A binder for this site on the DUF2284 domain-containing protein from Bacteroidales had to cover exposed hydrophobic side chains (tyrosine, phenylalanine, leucine and tryptophan) scattered among charged residues and open stretches of backbone. Burying the nonpolar groups is favorable, but polar groups covered along with them lose water and need new partners.

Target sequence: MSQNLTYTTERLTADISAKDYIERFRNVDYFVELCRKCGNYGKRYGCPPFDKEQLDIINRYQNVWIMGVKVVPNNPMLPLSAANDLMSPVTCEMNEELLEKERILGGYAFGFVGKCPYCGGATCLRIKGKPCMHPDKVRPSLEAFGFDMSKTAKELLGLEIKWSDGVHIPEYLTLVCGIFH

The starting design was a helical minibinder of 92 residues: GFDFEEFKKDLEKMSLSELQTYMRMIFGNQAELDQFLNGDDEDAVSPQYGLISPEARAELRAMRAGLNDLSDDEKEERFREILKFYAYQVYN

This is the structural model for those sequences.
Amino acid sequence: MSQNLTYTTERLTADISAKDYIERFRNVDYFVELCRKCGNYGKRYGCPPFDKEQLDIINRYQNVWIMGVKVVPNNPMLPLSAANDLMSPVTCEMNEELLEKERILGGYAFGFVGKCPYCGGATCLRIKGKPCMHPDKVRPSLEAFGFDMSKTAKELLGLEIKWSDGVHIPEYLTLVCGIFH
Amino acid sequence: GFDFEEFKKDLEKMSLSELQTYMRMIFGNQAELDQFLNGDDEDAVSPQYGLISPEARAELRAMRAGLNDLSDDEKEERFREILKFYAYQVYN
């Protein structure tokens, strides 16, 4: 796709206590078992399984800051095939912002579901039994820890998912992440 | 192995939000999921795209038709149908 892919973004945020978020939005029994059936289980450091110390990290903080990004393409007639090219720079920017916000808050960030952006797209070293090259930057998604991100987006941010008409990208696209602090 | 009957029972217990979150976990972010479900672009790069036949992809397109116009109850049932169909194609 060689189109000029421009967009606007709207950031939506919410604060919730960690206790309330874990109690109301986490469903480990469903999501962990389903992750086991996912092709990335045990193959990426941002994906399950996690050890007990990693899983306990959400119990060390009292607050959660949730951020959603509503991405609106300037051209509403963009073909659906352009969606990944549109979203790639947005995701990169948001990962950088998320890690900076983590540093400021003194917490632990949970990033976006999807492909890890580090190591140049190469096969994750976890498959080879080698340590991650970017342990300071790699973060699991909230979904990987059993959090219901569709519920998070709707109930905490008022953000509904929109679907393509089959030909064009939807009215807007979404990213959702958070920081325990 | 994969127990398709147990998987179907698990899906019946899931809320709409849980079904939508699971869809994102399997198929990637929203953009990747939309491209997968519409199946028309041979340049789509989702790993799941190659796991099912062109005929199965056409059925997925039919199943997802008009999602934005469905009530929450209708979406819930539609996502269960999509996930059952996908799991059957991949695992059975």

All structures and binding changes described here were computed, and none was measured in the lab. Each mutant was made from, and compared with, the best design up to that point, called the template. Substitutions always refer to the binder.

## Mutant 1: F79K

F79K was predicted to be deleterious. F79, in binder helix 6, had rested against target W163, and with lysine there the complex could no longer be modelled with confidence. A charged side chain was probably a poor replacement for an aromatic ring beside the indole.

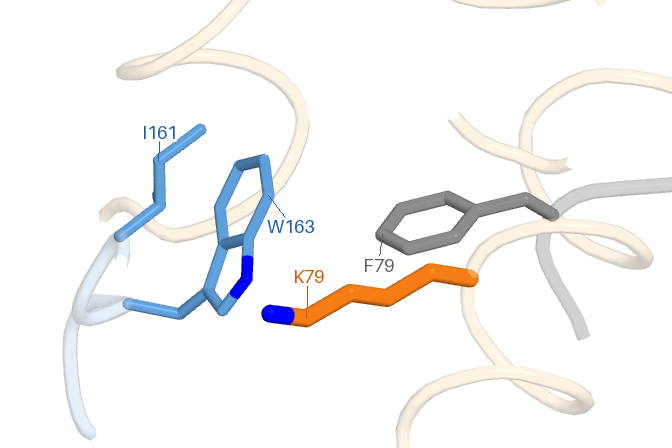
F79K laid onto the earlier design's pose near target I161 and W163, with the old side chain gray, the new one orange and target residues blue. The close-ups each come from a single predicted structure, whose polar contacts are dashed; only those that persist from model to model count as bonds in the text.

## Mutant 2: D34S

The predicted effect of D34S was positive, and this mutant became the template. The aspartate in helix 3 had hydrogen-bonded to the backbone of target S164, whereas serine lay against target L80. Binder Q20 and M23 also gained contact with target W163, although binder Q35 lost hydrogen bonds. A small, uncharged residue may have let the binder settle closer to the tryptophan.

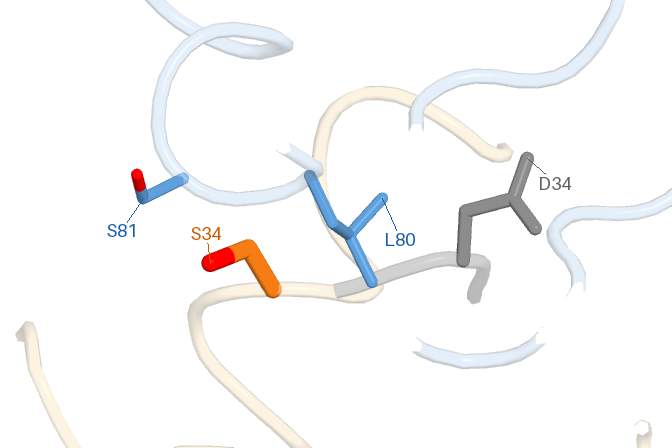
D34S near target L80 and S81, with the old binder laid onto the new pose.

## Mutant 3: M25R

M25R ranked far lower. The methionine in helix 2 had packed against target C35 and E143. Arginine touched target F31 and E143, but left C35 and formed no salt bridge with the glutamate. Despite the nearby acid, this spot seemed to suit a nonpolar chain.

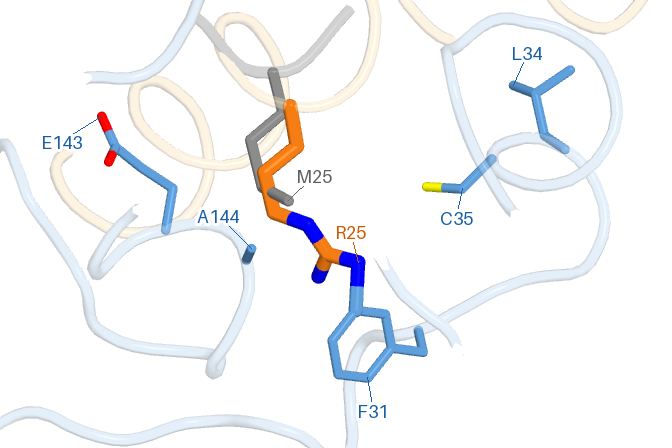
M25R among target F31, L34, C35, E143 and A144.

## Mutant 4: A31L

A31L was predicted to impair binding. The alanine in helix 3 had sat snugly against target A83 and M87, which the larger leucine only grazed. Binder E32 also lost its hold on target G114 and K115, suggesting that the extra bulk pushed the helix away.

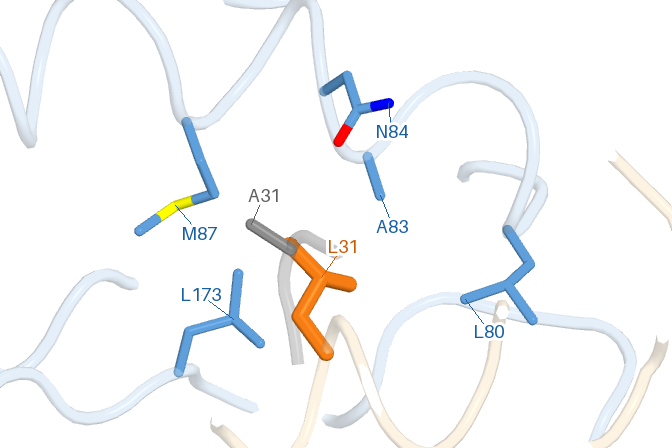
A31L with target L80, A83, N84, M87 and L173.

## Mutant 5: T21V/D43Y/Y91H

T21V/D43Y/Y91H was inferior by the score, and the binder shifted on the target. T21 in helix 2 had hydrogen-bonded to target D148 and the backbone of M149 and S150; valine, lacking the hydroxyl, merely packed against target Y30 and F31. Loop residue 43 traded a salt bridge with target K115 for contacts with C38, N40 and G114, while residue 91 lost a marginal touch on target K37. The missing hydroxyl was a plausible cause, but it was not tested alone.

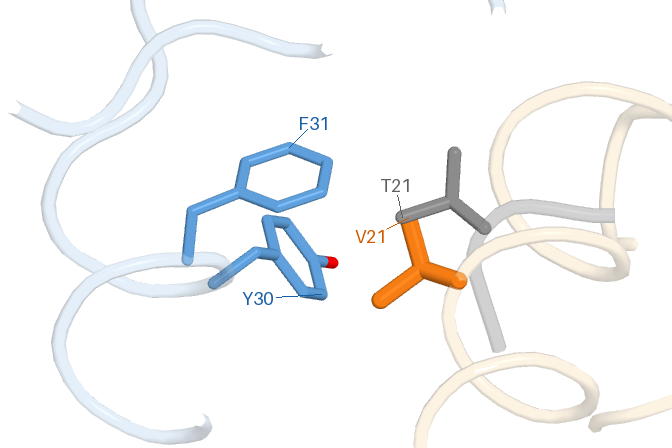
T21V near target Y30 and F31, with the old binder laid onto the new pose.

## Mutant 6: S17N

S17N had a strongly negative predicted effect. The serine in helix 2 had hydrogen-bonded to target D148 while fitting against S150 and K151. Asparagine kept only the K151 contact, and binder E18 came off target F31. The short hydroxyl apparently had a geometry that a longer amide could not reproduce.

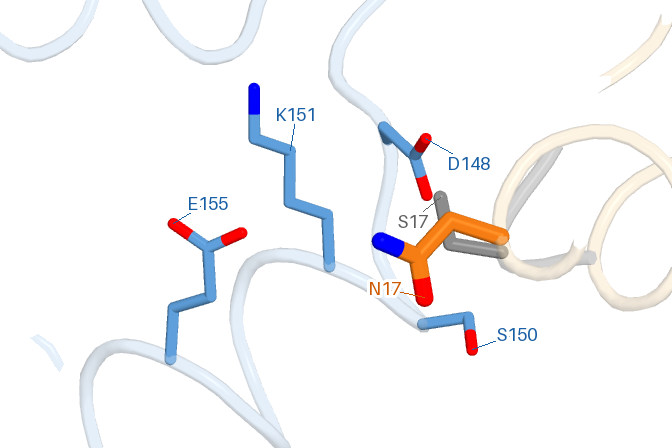
S17N beside target D148, S150, K151 and E155.

## Mutant 7: S17E/S34E/N68S

S17E/S34E/N68S ranked much lower and gave no reliable model of the complex. In the template, binder S17 had bonded to target D148, binder S34 had touched target L80, and the loop residue N68 had bonded to the backbone of target W163. Glutamate near D148 could have been repelled, but the three effects could not be separated.

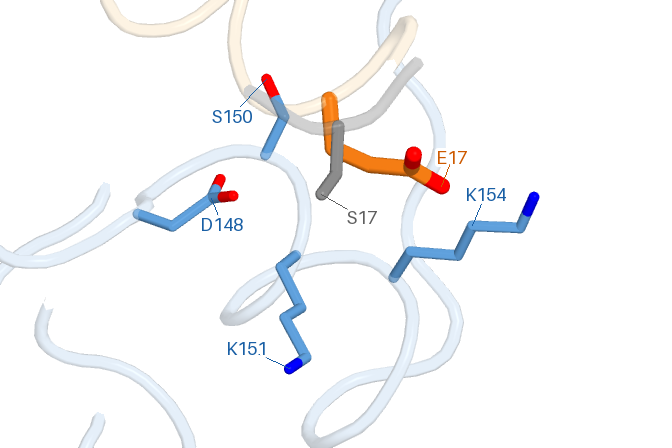
S17E with target D148, S150, K151 and K154.

## Mutant 8: V45A/Q48G/R64M

V45A/Q48G/R64M was predicted to improve binding greatly and became the new template. R64 in helix 5 had touched only target D165, while methionine spread across W163, S164 and D165. Loop residue 45 gave up a backbone hydrogen bond to target N40, and residue 48 in helix 4 lost its bonds to the backbone of target K37 and G39. Elsewhere, binder R24 and Q30 gained bonds to the backbone of target T174 and Y172, respectively. Better coverage of the tryptophan was a reasonable explanation, though relaxing the contacts at 45 and 48 might also have helped.

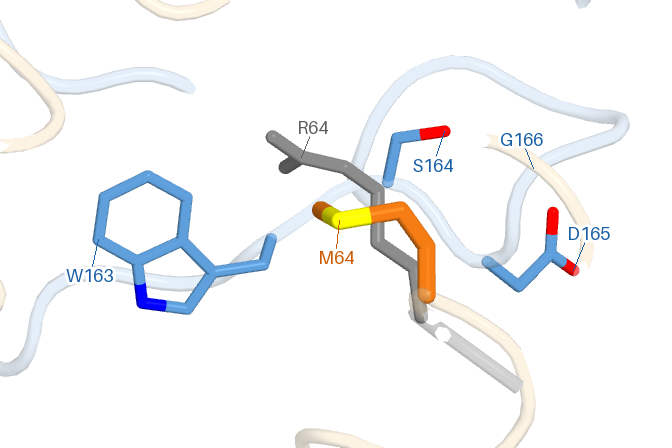
R64M alongside target W163, S164, D165 and G166.

## Mutant 9: Q35T

Q35T was predicted to be deleterious. The glutamine in helix 3 had reached target N84, but threonine found no lasting partner. Binder Q30 and A31 lost contacts too, so the shorter, branched residue, which is less comfortable in a helix, may have unsettled its neighbors.

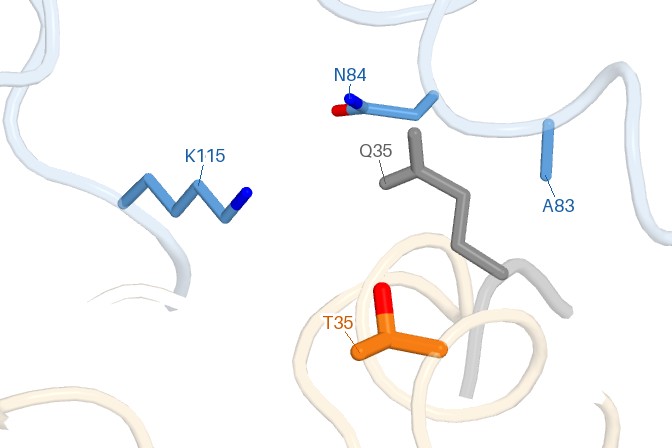
Q35T near target A83, N84 and K115.

## Mutant 10: Q30M/P47F/M64L

Q30M/P47F/M64L was predicted to be neutral, so the template stayed. Q30 in helix 3 had bonded to the backbone of target K162, Y172 and T174; methionine instead added packing on W163 and S164 while retaining P170 and L173. Residue 47 in helix 4 lost target G39, and leucine at 64 left target W163 for D165 and G166. New packing may have offset the losses, although opposing effects could have been hidden.

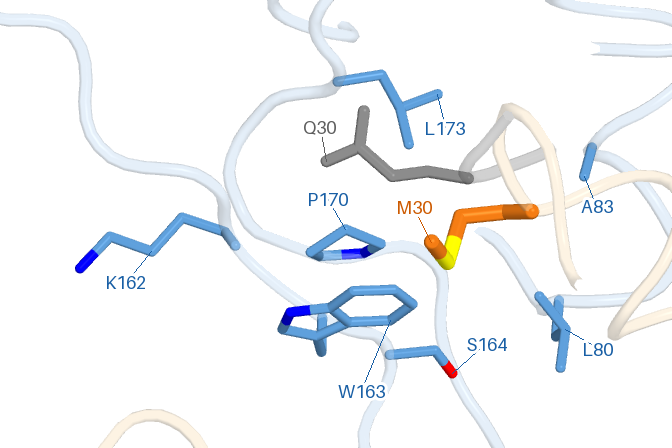
Q30M among target L80, A83, K162, W163, S164, P170 and L173.

## Mutant 11: S34E/D43E/P47L

S34E/D43E/P47L ranked lower. Glutamate at 34 touched target S81 as well as L80, but binder R24 and Q30 lost their bonds to the backbone of target T174 and Y172. Residue 43 lost a faint contact with target G121, and residue 47 left target G39 to brush R44. Crowding at 34 would fit the earlier preference for serine, though the other substitutions could have contributed.

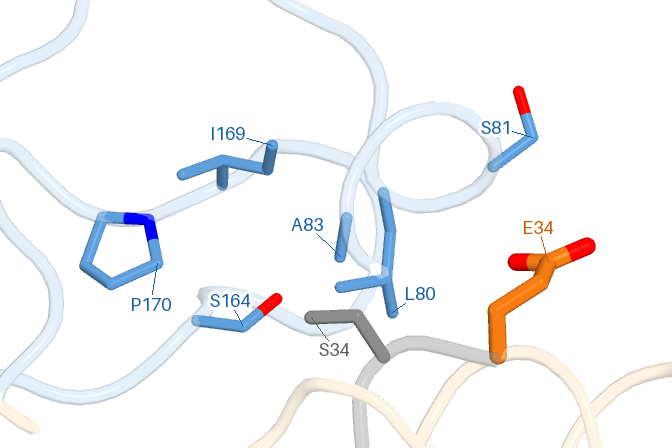
S34E with target L80, S81, A83, S164, I169 and P170.

## Mutant 12: F2W/E18Q/R24S

F2W/E18Q/R24S was predicted to impair binding severely. Tryptophan lay against target K37 just as F2 had. In helix 2, glutamine at 18 kept the packing on target Y30 and F31 but lost the hydrogen bond to N27. Serine at 24 was too short to keep arginine's salt bridge with target E143 or its bond to the T174 backbone. Either helix 2 substitution, or both, could have explained the drop.

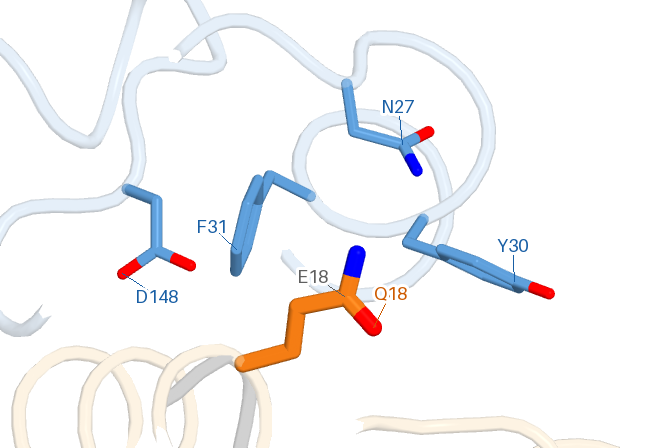
E18Q near target N27, Y30, F31 and D148.

## Mutant 13: E18N

E18N was far inferior by the score. Asparagine removed a like charge near target D148 and even gained a hydrogen bond to it, but it lost target N27 and F31. Since glutamine had also failed to bond to N27, both the reach and the carboxylate of glutamate probably mattered.

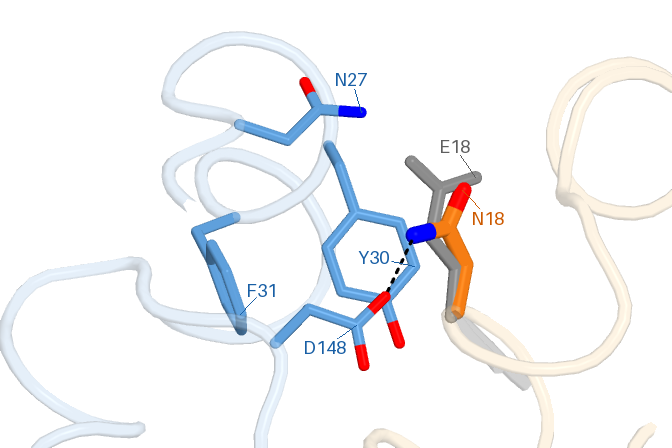
E18N with target N27, Y30, F31 and D148.

## Mutant 14: A65R

A65R left the ranking essentially unchanged. The alanine, in a loop after helix 5, had only skimmed target D165. Arginine brushed D165 and V167 without forming a salt bridge, as might be expected at the solvent-exposed rim.

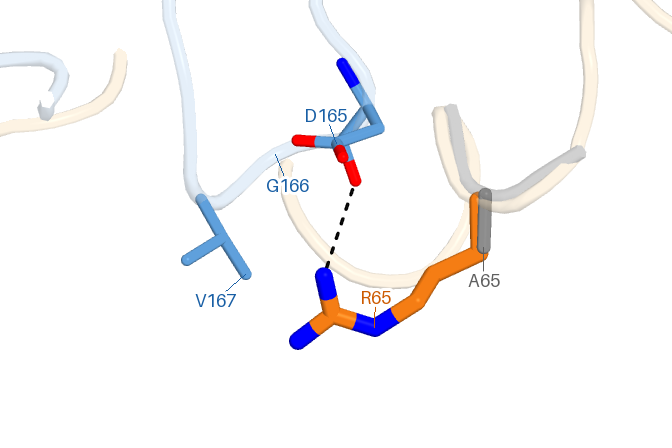
A65R near target D165, G166 and V167.

## Mutant 15: D10H/A31P/A45L

The predicted effect of D10H/A31P/A45L was strongly negative. Residue 10 in helix 1 exchanged a salt bridge with target K37 for packing on Y30 and L34. Proline at 31 added target N84 to alanine's contacts, and leucine at 45 pressed against target R44 and K115. Meanwhile, binder Q30 lost its bonds to the backbone of target Y172 and T174. Proline may have distorted helix 3, but the lost salt bridge was another candidate.

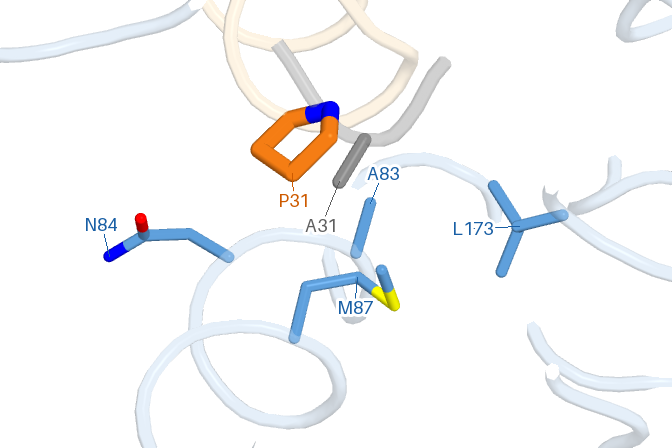
A31P beside target A83, N84, M87 and L173.

## Mutant 16: S34R

S34R was predicted to be highly deleterious. Like glutamate, arginine extended serine's contact with target L80 to S81, while binder R24 and Q30 lost bonds to the target backbone. Binder Q20 also stopped packing against target W163. With larger residues of either charge faring worse than serine, size looked like the main constraint.

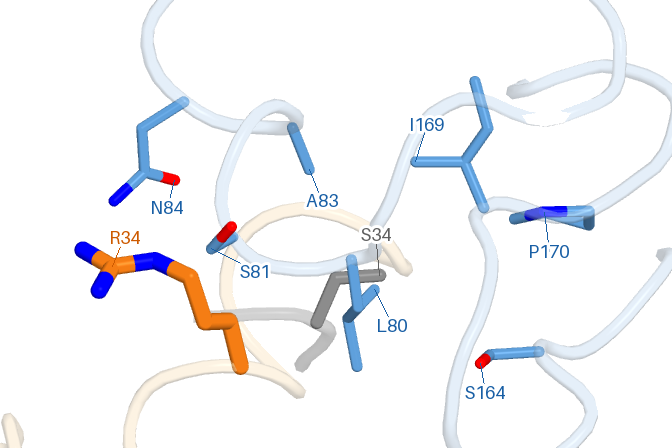
S34R among target L80, S81, A83, N84, S164, I169 and P170.

## Mutant 17: Y22H

Y22H ranked lower. The tyrosine in helix 2 had leaned on target L34. Histidine kept that contact, added target F31 and bonded to the backbone of target Y30, so the local contacts did not explain the result. Further away, binder R24 and Q30 again lost bonds to the target backbone.

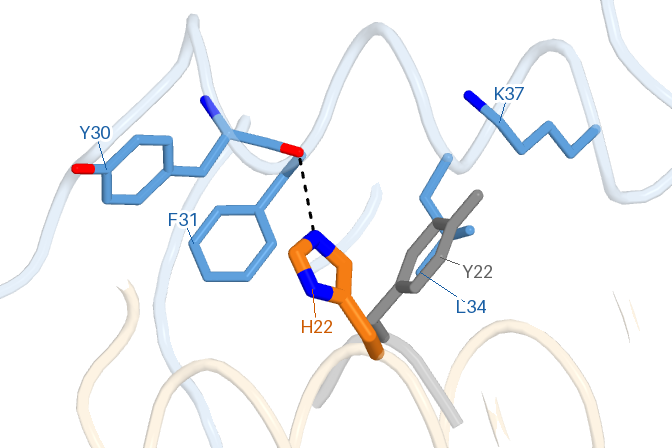
Y22H with target Y30, F31, L34 and K37.

## Mutant 18: A65L

A65L made no appreciable difference to predicted binding. Leucine, like alanine, made only glancing contact with target D165. Together with the arginine result, this suggested that position 65 contributed little to the interface.

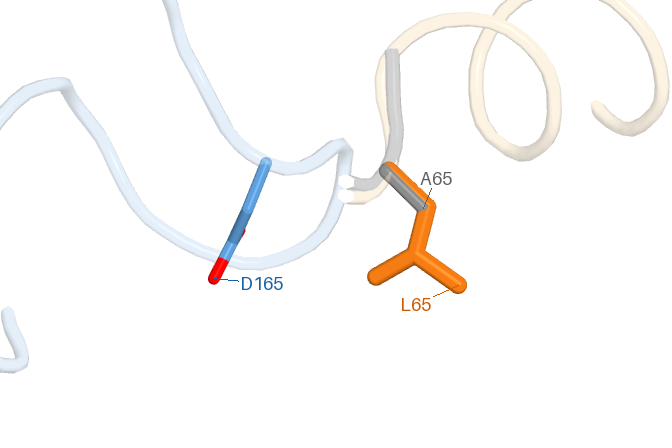
A65L near target D165.

## What this target wanted

The best design carried D34S/V45A/Q48G/R64M. It ranked far higher than the start, and its interface was predicted with confidence.

Final sequence: GFDFEEFKKDLEKMSLSELQTYMRMIFGNQAELSQFLNGDDEDAASPGYGLISPEARAELRAMMAGLNDLSDDEKEERFREILKFYAYQVYN

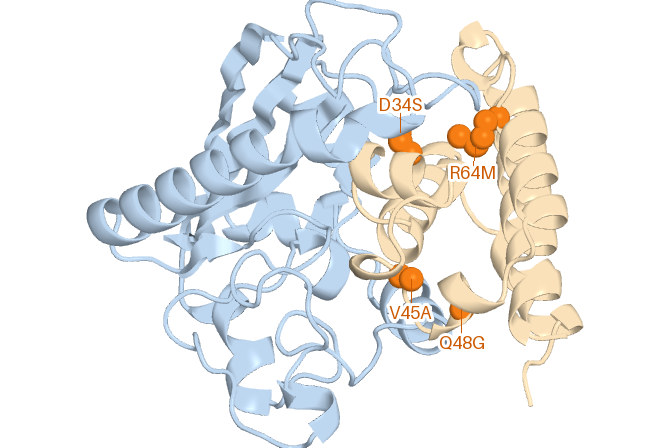
The final complex, with the target pale blue, the binder pale orange and the side chains that differ from the start shown as orange spheres.

In binder helix 2, the predictions favored precisely sized polar groups: serine at 17 for target D148, glutamate at 18 for target N27 and, on evidence from combined substitutions only, threonine at 21 for target D148 and arginine at 24 for target E143. Beside them, methionine at 25 and tyrosine at 22 suited the hydrophobic patch around target F31, L34 and C35.

In helix 3, they favored small residues at 31 and 34, facing target A83, M87 and L80, and a longer glutamine at 35 to reach target N84. Glutamine at 30 bonded to the target backbone, although methionine was tolerated there in one combination. Target W163 was best surrounded by uncharged, largely nonpolar side chains, with binder F79 supported by a single substitution and M23, L33, M64 and L67 by their modelled contacts. Position 65 accepted either charge or bulk.

The predictions argued against charge at 25 or 79, bulk at 31 or 34, and amide replacements at 17 or 18. Extra contacts at a substituted residue were no guarantee of a gain, since several lower-ranking mutants added them while losing hydrogen bonds elsewhere.